# Designing a minibinder against a DUF4062 domain-containing protein

The target is a DUF4062 domain-containing protein from Pseudomonadota, possibly a single domain of it.

Target sequence: MDKRYQVFVSSTYADLKEERQHVIQALMEMDCIPAGMELFPAADEEQWEFIKKVIDDCDYYLLVIGGRYGSTTDDGISYTEKEFDYAVEQDLKVVALIHGAPDDIPFGKSEKDPELREKLLAFKDKVMTGRLVKFWKAASRVFNILCQPSFHKSMWPSSRPSKWMVS

Starting minibinder: QLSLNERFFELAKLQIERLYRISKDSGISKDIAKKFLLNYIKSFKNFLSEDSVKELEKRMDEFFKQ

Predicted complex (target, then binder):
Amino acid sequence: MDKRYQVFVSSTYADLKEERQHVIQALMEMDCIPAGMELFPAADEEQWEFIKKVIDDCDYYLLVIGGRYGSTTDDGISYTEKEFDYAVEQDLKVVALIHGAPDDIPFGKSEKDPELREKLLAFKDKVMTGRLVKFWKAASRVFNILCQPSFHKSMWPSSRPSKWMVS
Amino acid sequence: QLSLNERFFELAKLQIERLYRISKDSGISKDIAKKFLLNYIKSFKNFLSEDSVKELEKRMDEFFKQ
Repeated sequence: MDKRYQVFVSSTYADLKEERQHVIQALMEMDCIPAGMELFPAADEEQWEFIKKVIDDCDYYLLVIGGRYGSTTDDGISYTEKEFDYAVEQDLKVVALIHGAPDDIPFGKSEKDPELREKLLAFKDKVMTGRLVKFWKAASRVFNILCQPSFHKSMWPSSRPSKWMVS
Repeated sequence: QLSLNERFFELAKLQIERLYRISKDSGISKDIAKKFLLNYIKSFKNFLSEDSVKELEKRMDEFFKQ
């Protein structure tokens, strides 16, 4: 049996509960180990240090972006973005799933604060700069995206093995 | 050949042990570490039998009794 890849899953929680369940199922069906699903926003440095060590132990960082930026630290950065920045700094292979039709997102799953909406847009731009991303629209379809050949390890990456992971 | 639930249980066991080892290395308090591991088990509850969840919780408790 080949190596089981460990995948850190990063997303907002309350608005993406169904999507997170589909991600967990897809990863486990691919014989991958989901991590980060147990973590809630880091409340202090002790919790953040633990989260960093969990990220350090992972092979892949999987980001799912919906309609919300999420809770922020004192410096105004969301916990999701903080995890992303750290994962990139640690040179983890990044897989990003971004909602493909943000205008279709229910208002209750969107950011109501204009400042947080602008931060979400800036964060999306950062994620999409220098890497390929995949787009999703429905929770039931998140599984299909993860099973696509460009992510599924049973398919050899194309002659450009980093085209969807990390450039 | 393992069923999907059996595969999920085996993966959850591996991760609980791994998270415990990381918690020891990080210096995080035992109370916070147990909370994280309980949240991990909770995230798998939809994919596991009630008995499997209880077994994972028992294994977690045994780790923190050392």

All structures and outcomes described here are model predictions, and none has been tested by experiment.

## The two binder helices

The first step, F8M+I22R+F36K+Y40P, is predicted to impair binding greatly. In the starting baseline, binder F8 lies against target M28 and E29, I22 against target F50, K53, V54 and D57, and F36 against target E38 to F40, Q47 and F50. Binder Y40 hydrogen-bonds to the backbone of target P34. The variant cannot be placed reliably. Charges at hydrophobic contacts and a proline within helix 2 are all plausible causes.

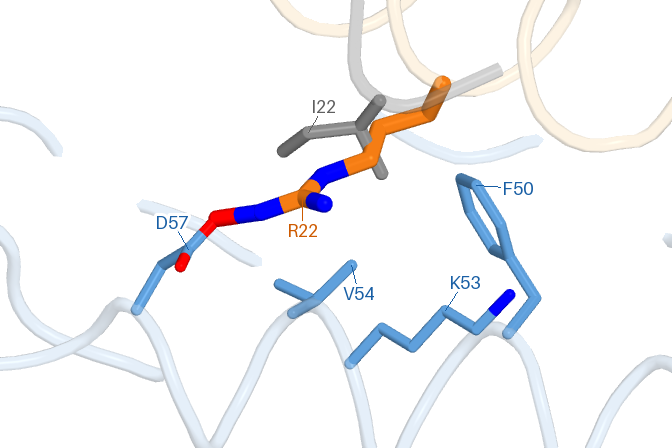
I22R beside target F50, K53, V54 and D57, with the old side chain gray, the new one orange and target residues blue. Dashes in these pictures mark polar contacts in a single prediction; only those that persist from model to model count as bonds in the text.

L4A+R18E sharply weakens predicted affinity, again leaving the binding mode uncertain. Binder L4 normally touches target E29, while R18 hydrogen-bonds to target Q6 and forms a salt bridge with D57. A glutamate facing that aspartate would presumably be repelled, although the shortened residue 4 may also contribute.

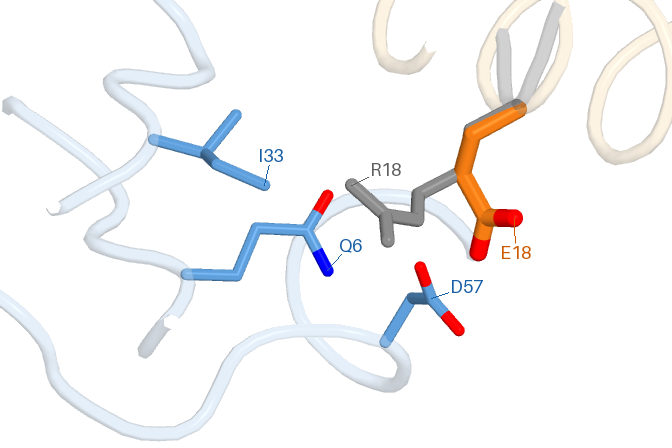
R18E, laid onto the earlier design's pose, with target Q6, I33 and D57.

With R18G+F36R, the modelled grip is far looser, and no dependable arrangement emerges. Glycine removes the side chain that reaches target Q6 and D57 and tends to destabilize helices. Arginine brings a charge to the site between target F40 and F50. Either could be responsible.

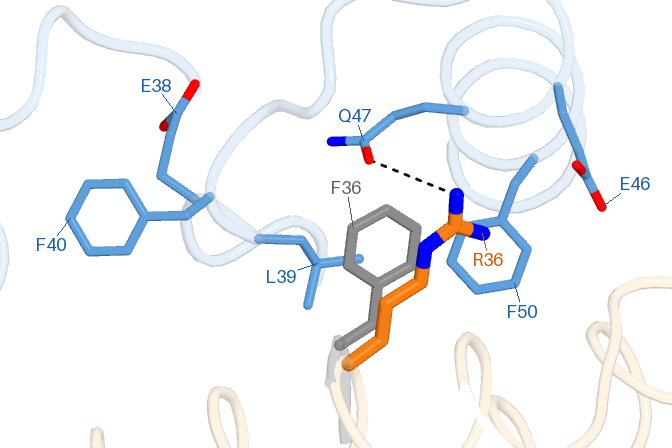
F36R with target E38, L39, F40, E46, Q47 and F50.

According to the prediction, L4R+F36A makes the binder better at holding the target. Binder R4 turns a simple contact with target E29 into a salt bridge, and binder R7 gains one to the same glutamate. Of the phenylalanine's broad contacts, A36 retains only target F40. Charge pairing or relief of crowding could explain the gain. Both edits enter the baseline.

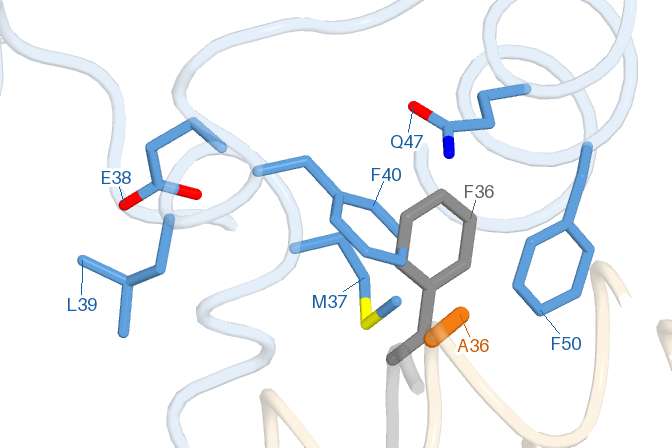
F36A with target M37, E38, L39, F40, Q47 and F50.

Against this new baseline, R4M+E10M is judged about equivalent in predicted binding. Binder M4 only grazes target E29, and the salt bridges from positions 4 and 7 both disappear. M10, replacing a residue with no stable contact, just brushes the target's own R4. The bridges therefore seem dispensable, and the baseline stands.

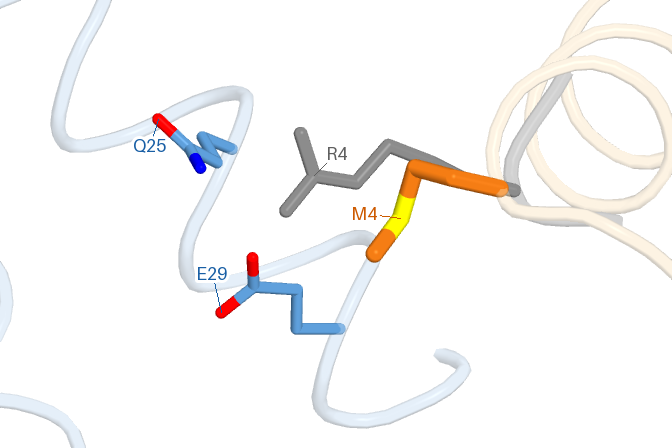
R4M with target Q25 and E29.

## The target's Q6, D57 and F50 surface and its surroundings

For R18Y+I28E, the model reports much poorer binding. Binder Y18 rests against target Q6 and I33 but loses arginine's hydrogen bond to Q6 and salt bridge to D57. In the binder's loop, E28 still meets target F50, now setting a carboxylate against an aromatic ring. Both changes look chemically unfavorable, and new contacts to F50 from binder L19, I32 and A33 do not compensate.

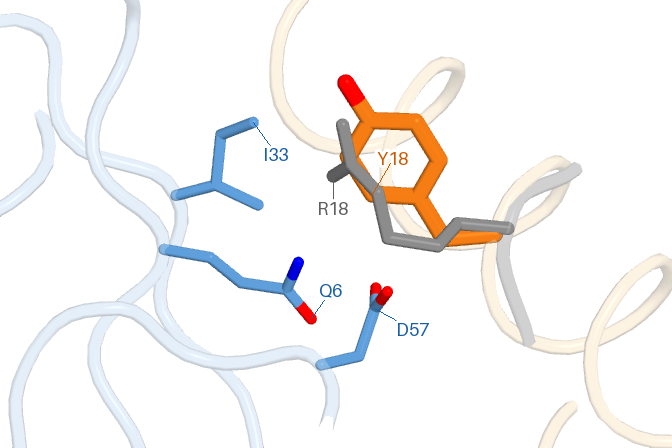
R18Y with target Q6, I33 and D57.

A36G+N46L leaves predicted affinity essentially as it is. Binder G36 only skims target L39 and F40, while L46 trades a hydrogen bond to target Q21 for a nonpolar contact. Binder Q15 gains a hydrogen bond to the backbone of target P34. Neither the alanine's methyl group nor the bond to Q21 appears essential, and the edits are not retained.

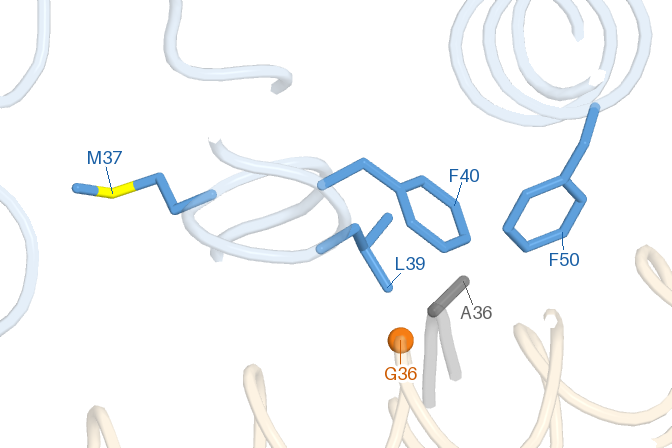
A36G with target M37, L39, F40 and F50.

The R18K+K35E variant's computed grip is no tighter or looser. Binder K18 gives up target Q6 but preserves the salt bridge with D57, and position 35 has no lasting contact before or after. Alongside the earlier variants, this suggests that positive charge matters more at position 18 than the bond to Q6. The baseline is unchanged.

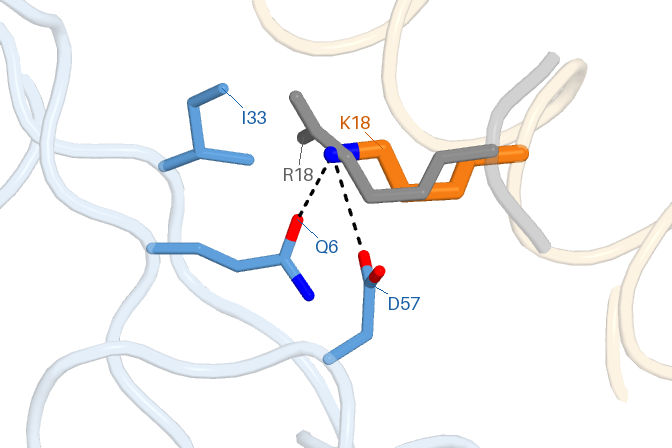
R18K with target Q6, I33 and D57.

F8E+R18F+I22V+I28D is predicted to make the binder worse at holding the target. The binder shifts: E8 leaves target M28 and E29, and D28 loses target F50. Binder F18 lies against target Q6, A35, V54 and D57 without a salt bridge, while V22 keeps the isoleucine's partners. Acids replacing hydrophobic contacts and the lost charge at 18 are the likelier liabilities.

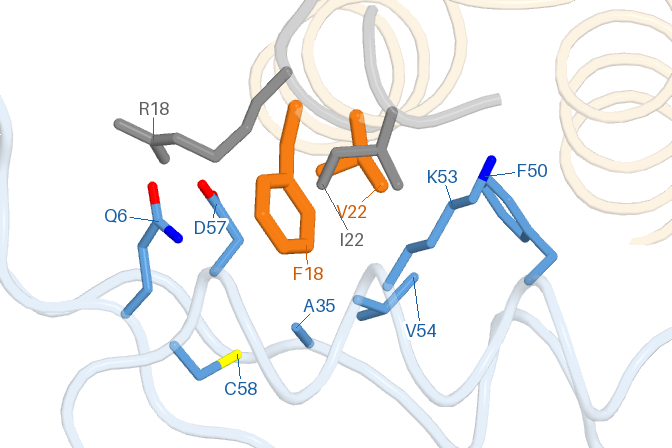
R18F and I22V with target Q6, A35, F50, K53, V54, D57 and C58.

Compared with the baseline, L14N+Q15L+S23R+A36M is judged equivalent in modelled binding and is set aside. Binder M36 reaches beyond target F40 to M37, Q47, F50 and I51. L15 exchanges a hydrogen bond to target Q6 for contact with A35, R23 stays against target F50, and N14 remains marginal. Refilling the space at 36 brings no net benefit here, perhaps because binder R18, I22 and S26 each lose some contact.

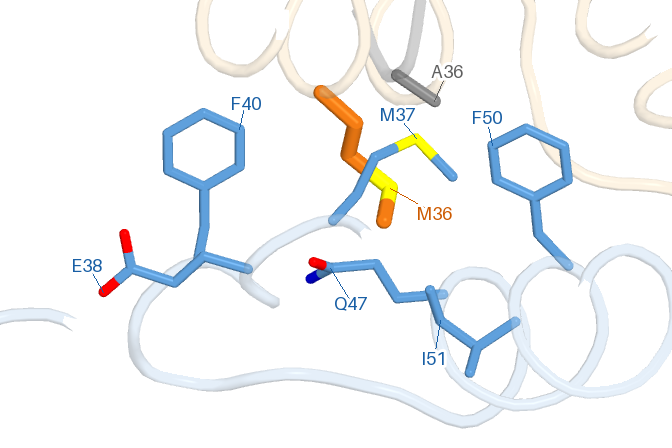
A36M with target M37, E38, F40, Q47, F50 and I51.

## The target's Q21 to E29 helix and the segment after it

The model finds binding largely unaltered by R4Y+F8M+K35M+Y40R. Binder Y4 hydrogen-bonds to target Q25 and E29 in place of the salt bridge, M8 preserves the phenylalanine's contacts, and M35 reaches target F40. Binder R40 keeps the bond to the target's P34 backbone, adds one to G36 and pairs with E38, but also approaches the positively charged target R20. Gains and penalties may cancel, and none of the edits is kept.

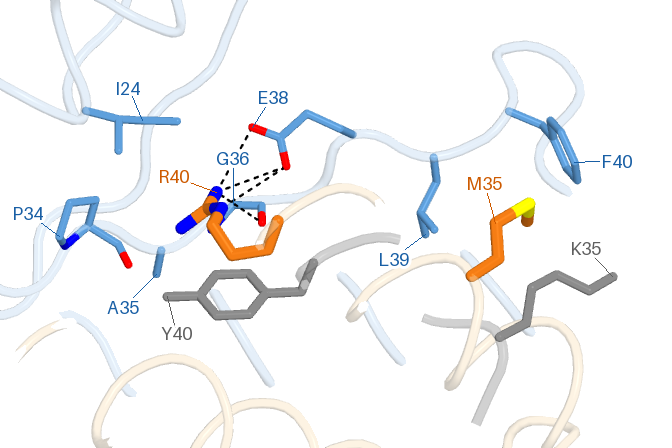
Y40R and K35M with target I24, P34, A35, G36, E38, L39 and F40.

L14I+E17Q+I32L+F47L improves predicted affinity. Binder I14 firms up a glancing contact with target I33, while Q17, like the glutamate, makes no persistent contact. L32 keeps target E46 but releases Q47. L47 stays on target I24 and Q25 but leaves Q21, which also loses its hydrogen bond from binder N46. A better aliphatic fit is possible, but the contacts do not clearly explain the gain. All four edits are carried forward.

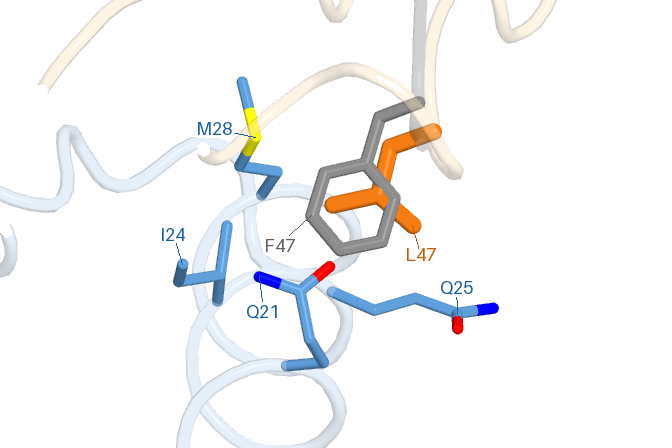
F47L with target Q21, I24, Q25 and M28.

The predicted grip of F8L+L11R+L19K+K35R is far looser than the updated baseline's. Binder L8 keeps target M28 but loses E29. R11 gains a salt bridge to target D31 and hydrogen bonds to the M28 and C32 backbone, yet sits near the like-charged target R4. Binder K19 abandons target L39 and V54 for A35 and M37, and R35 meets target F40. The new polar bonds probably cannot repay the repulsion and the loss of two hydrophobic leucines.

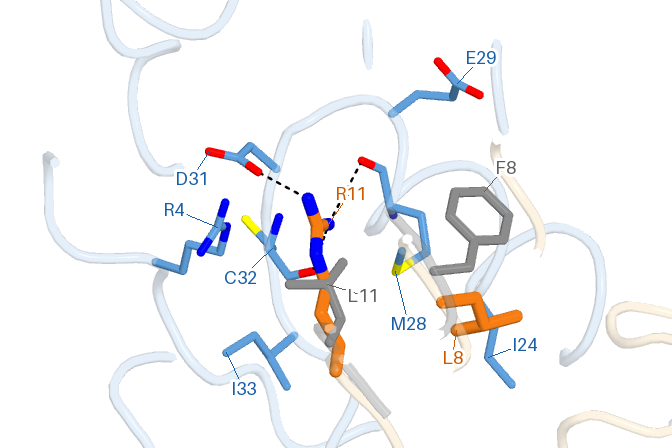
L11R and F8L with target R4, I24, M28, E29, D31, C32 and I33.

## Around target I33, F40 and Q21

According to the model, R18K+N46E makes the binder no better or worse at holding the target. Lysine again maintains the salt bridge with target D57, while binder Q15 takes over the hydrogen bond to target Q6. Binder E46, like the asparagine, has only slight contact with target Q21. The baseline stays.

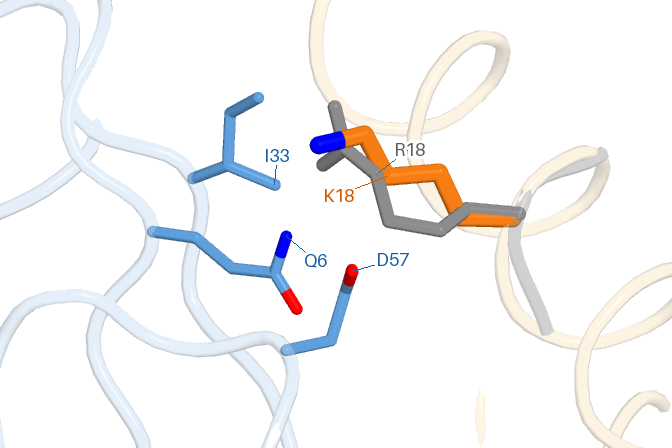
R18K with target Q6, I33 and D57.

I28L+E50K is judged level with the baseline in predicted binding and is not adopted. Binder L28 keeps target F50 while losing F40 and E46, and binder position 50, in helix 3, stays off the interface. Given the poorer variants with acids at 28, a nonpolar contact with F50 seems to be what counts there.

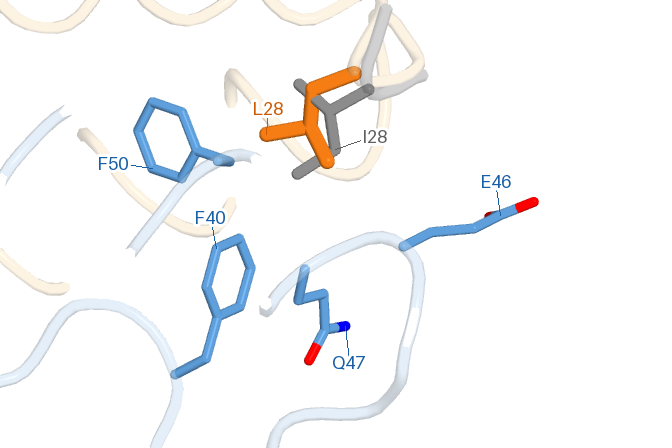
I28L with target F40, E46, Q47 and F50.

The model gives improved binding for Q15G+N46E. Glycine at binder position 15 gives up most of the glutamine's contact with target I33 and A35, while binder E46 settles against target Q21. Binder L11, L19 and Y40 gain target C32, F50 and L39, respectively, although L11 loses I33 and R18 loses Q6. Since N46E brought no gain alongside R18K, removing bulk at 15 may let the binder reseat, but no variant isolates that edit. Both join the baseline.

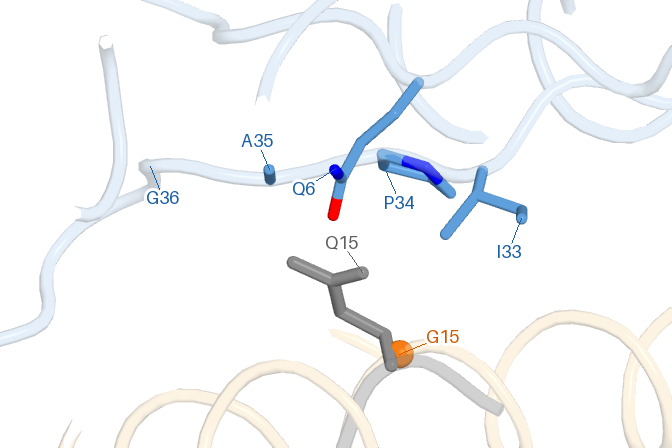
Q15G with target Q6, I33, P34, A35 and G36.

L32F+E46A leaves computed affinity about where it is. Binder F32 moves from target F40 to Q47 and F50, and A46 scarcely reaches target Q21. Binder A36 loses target F40, and N39 and Y40 lose target L39. The larger ring seems to redistribute contacts without adding strength, so the baseline is retained.

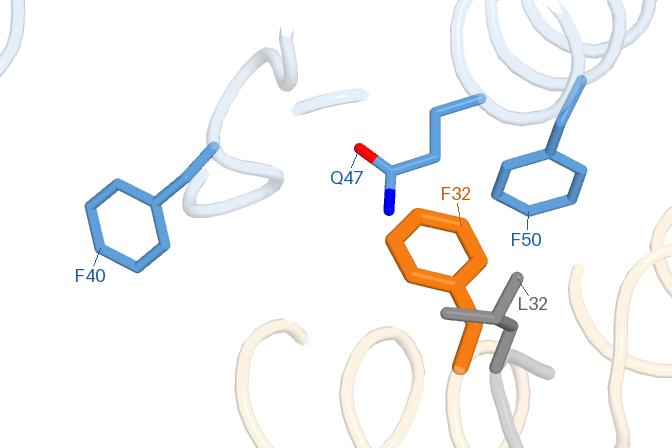
L32F with target F40, Q47 and F50.

## What the target wants from a binder

The best design carries L4R+L14I+Q15G+E17Q+I32L+F36A+N46E+F47L. It is predicted to bind far better than the starting design, with a confidently modelled interface.

Final sequence: QLSRNERFFELAKIGIQRLYRISKDSGISKDLAKKALLNYIKSFKELLSEDSVKELEKRMDEFFKQ

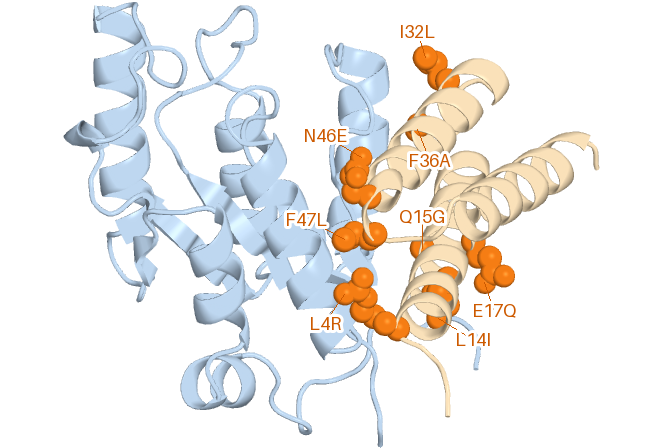
The whole final complex, with the target pale blue, the binder pale orange and side chains that differ from the start as orange spheres.

The predictions favor a hydrophobic core. Binder F8, L11, F44 and L47 cover the target surface around I24, Q25 and M28, while I14 meets target I33. Binder L19, I22 and I28 gather around target F50, and L32 and A36 meet target F40. Binder N39 and Y40 add hydrogen bonds to the backbone of target L39 and P34. Small residues at 15 and 36 accompany predicted gains, although larger nonpolar ones are tolerated in combination with other edits.

At the edges, the predictions favor positive charge near target D57. Every variant without arginine or lysine at binder position 18 fares worse, though always with other edits present, and in the final model it is binder R21 that pairs with D57. Binder R7 pairs with target E29, but that bridge appears optional, and positions 4 and 46 accept varied side chains.

The changes to avoid, inferred from combined edits, are charges at binder positions 8, 11, 19, 22, 28 and 36, and proline within helix 2. On this target, the predictions favor preserving nonpolar contacts over trading them for extra polar bonds.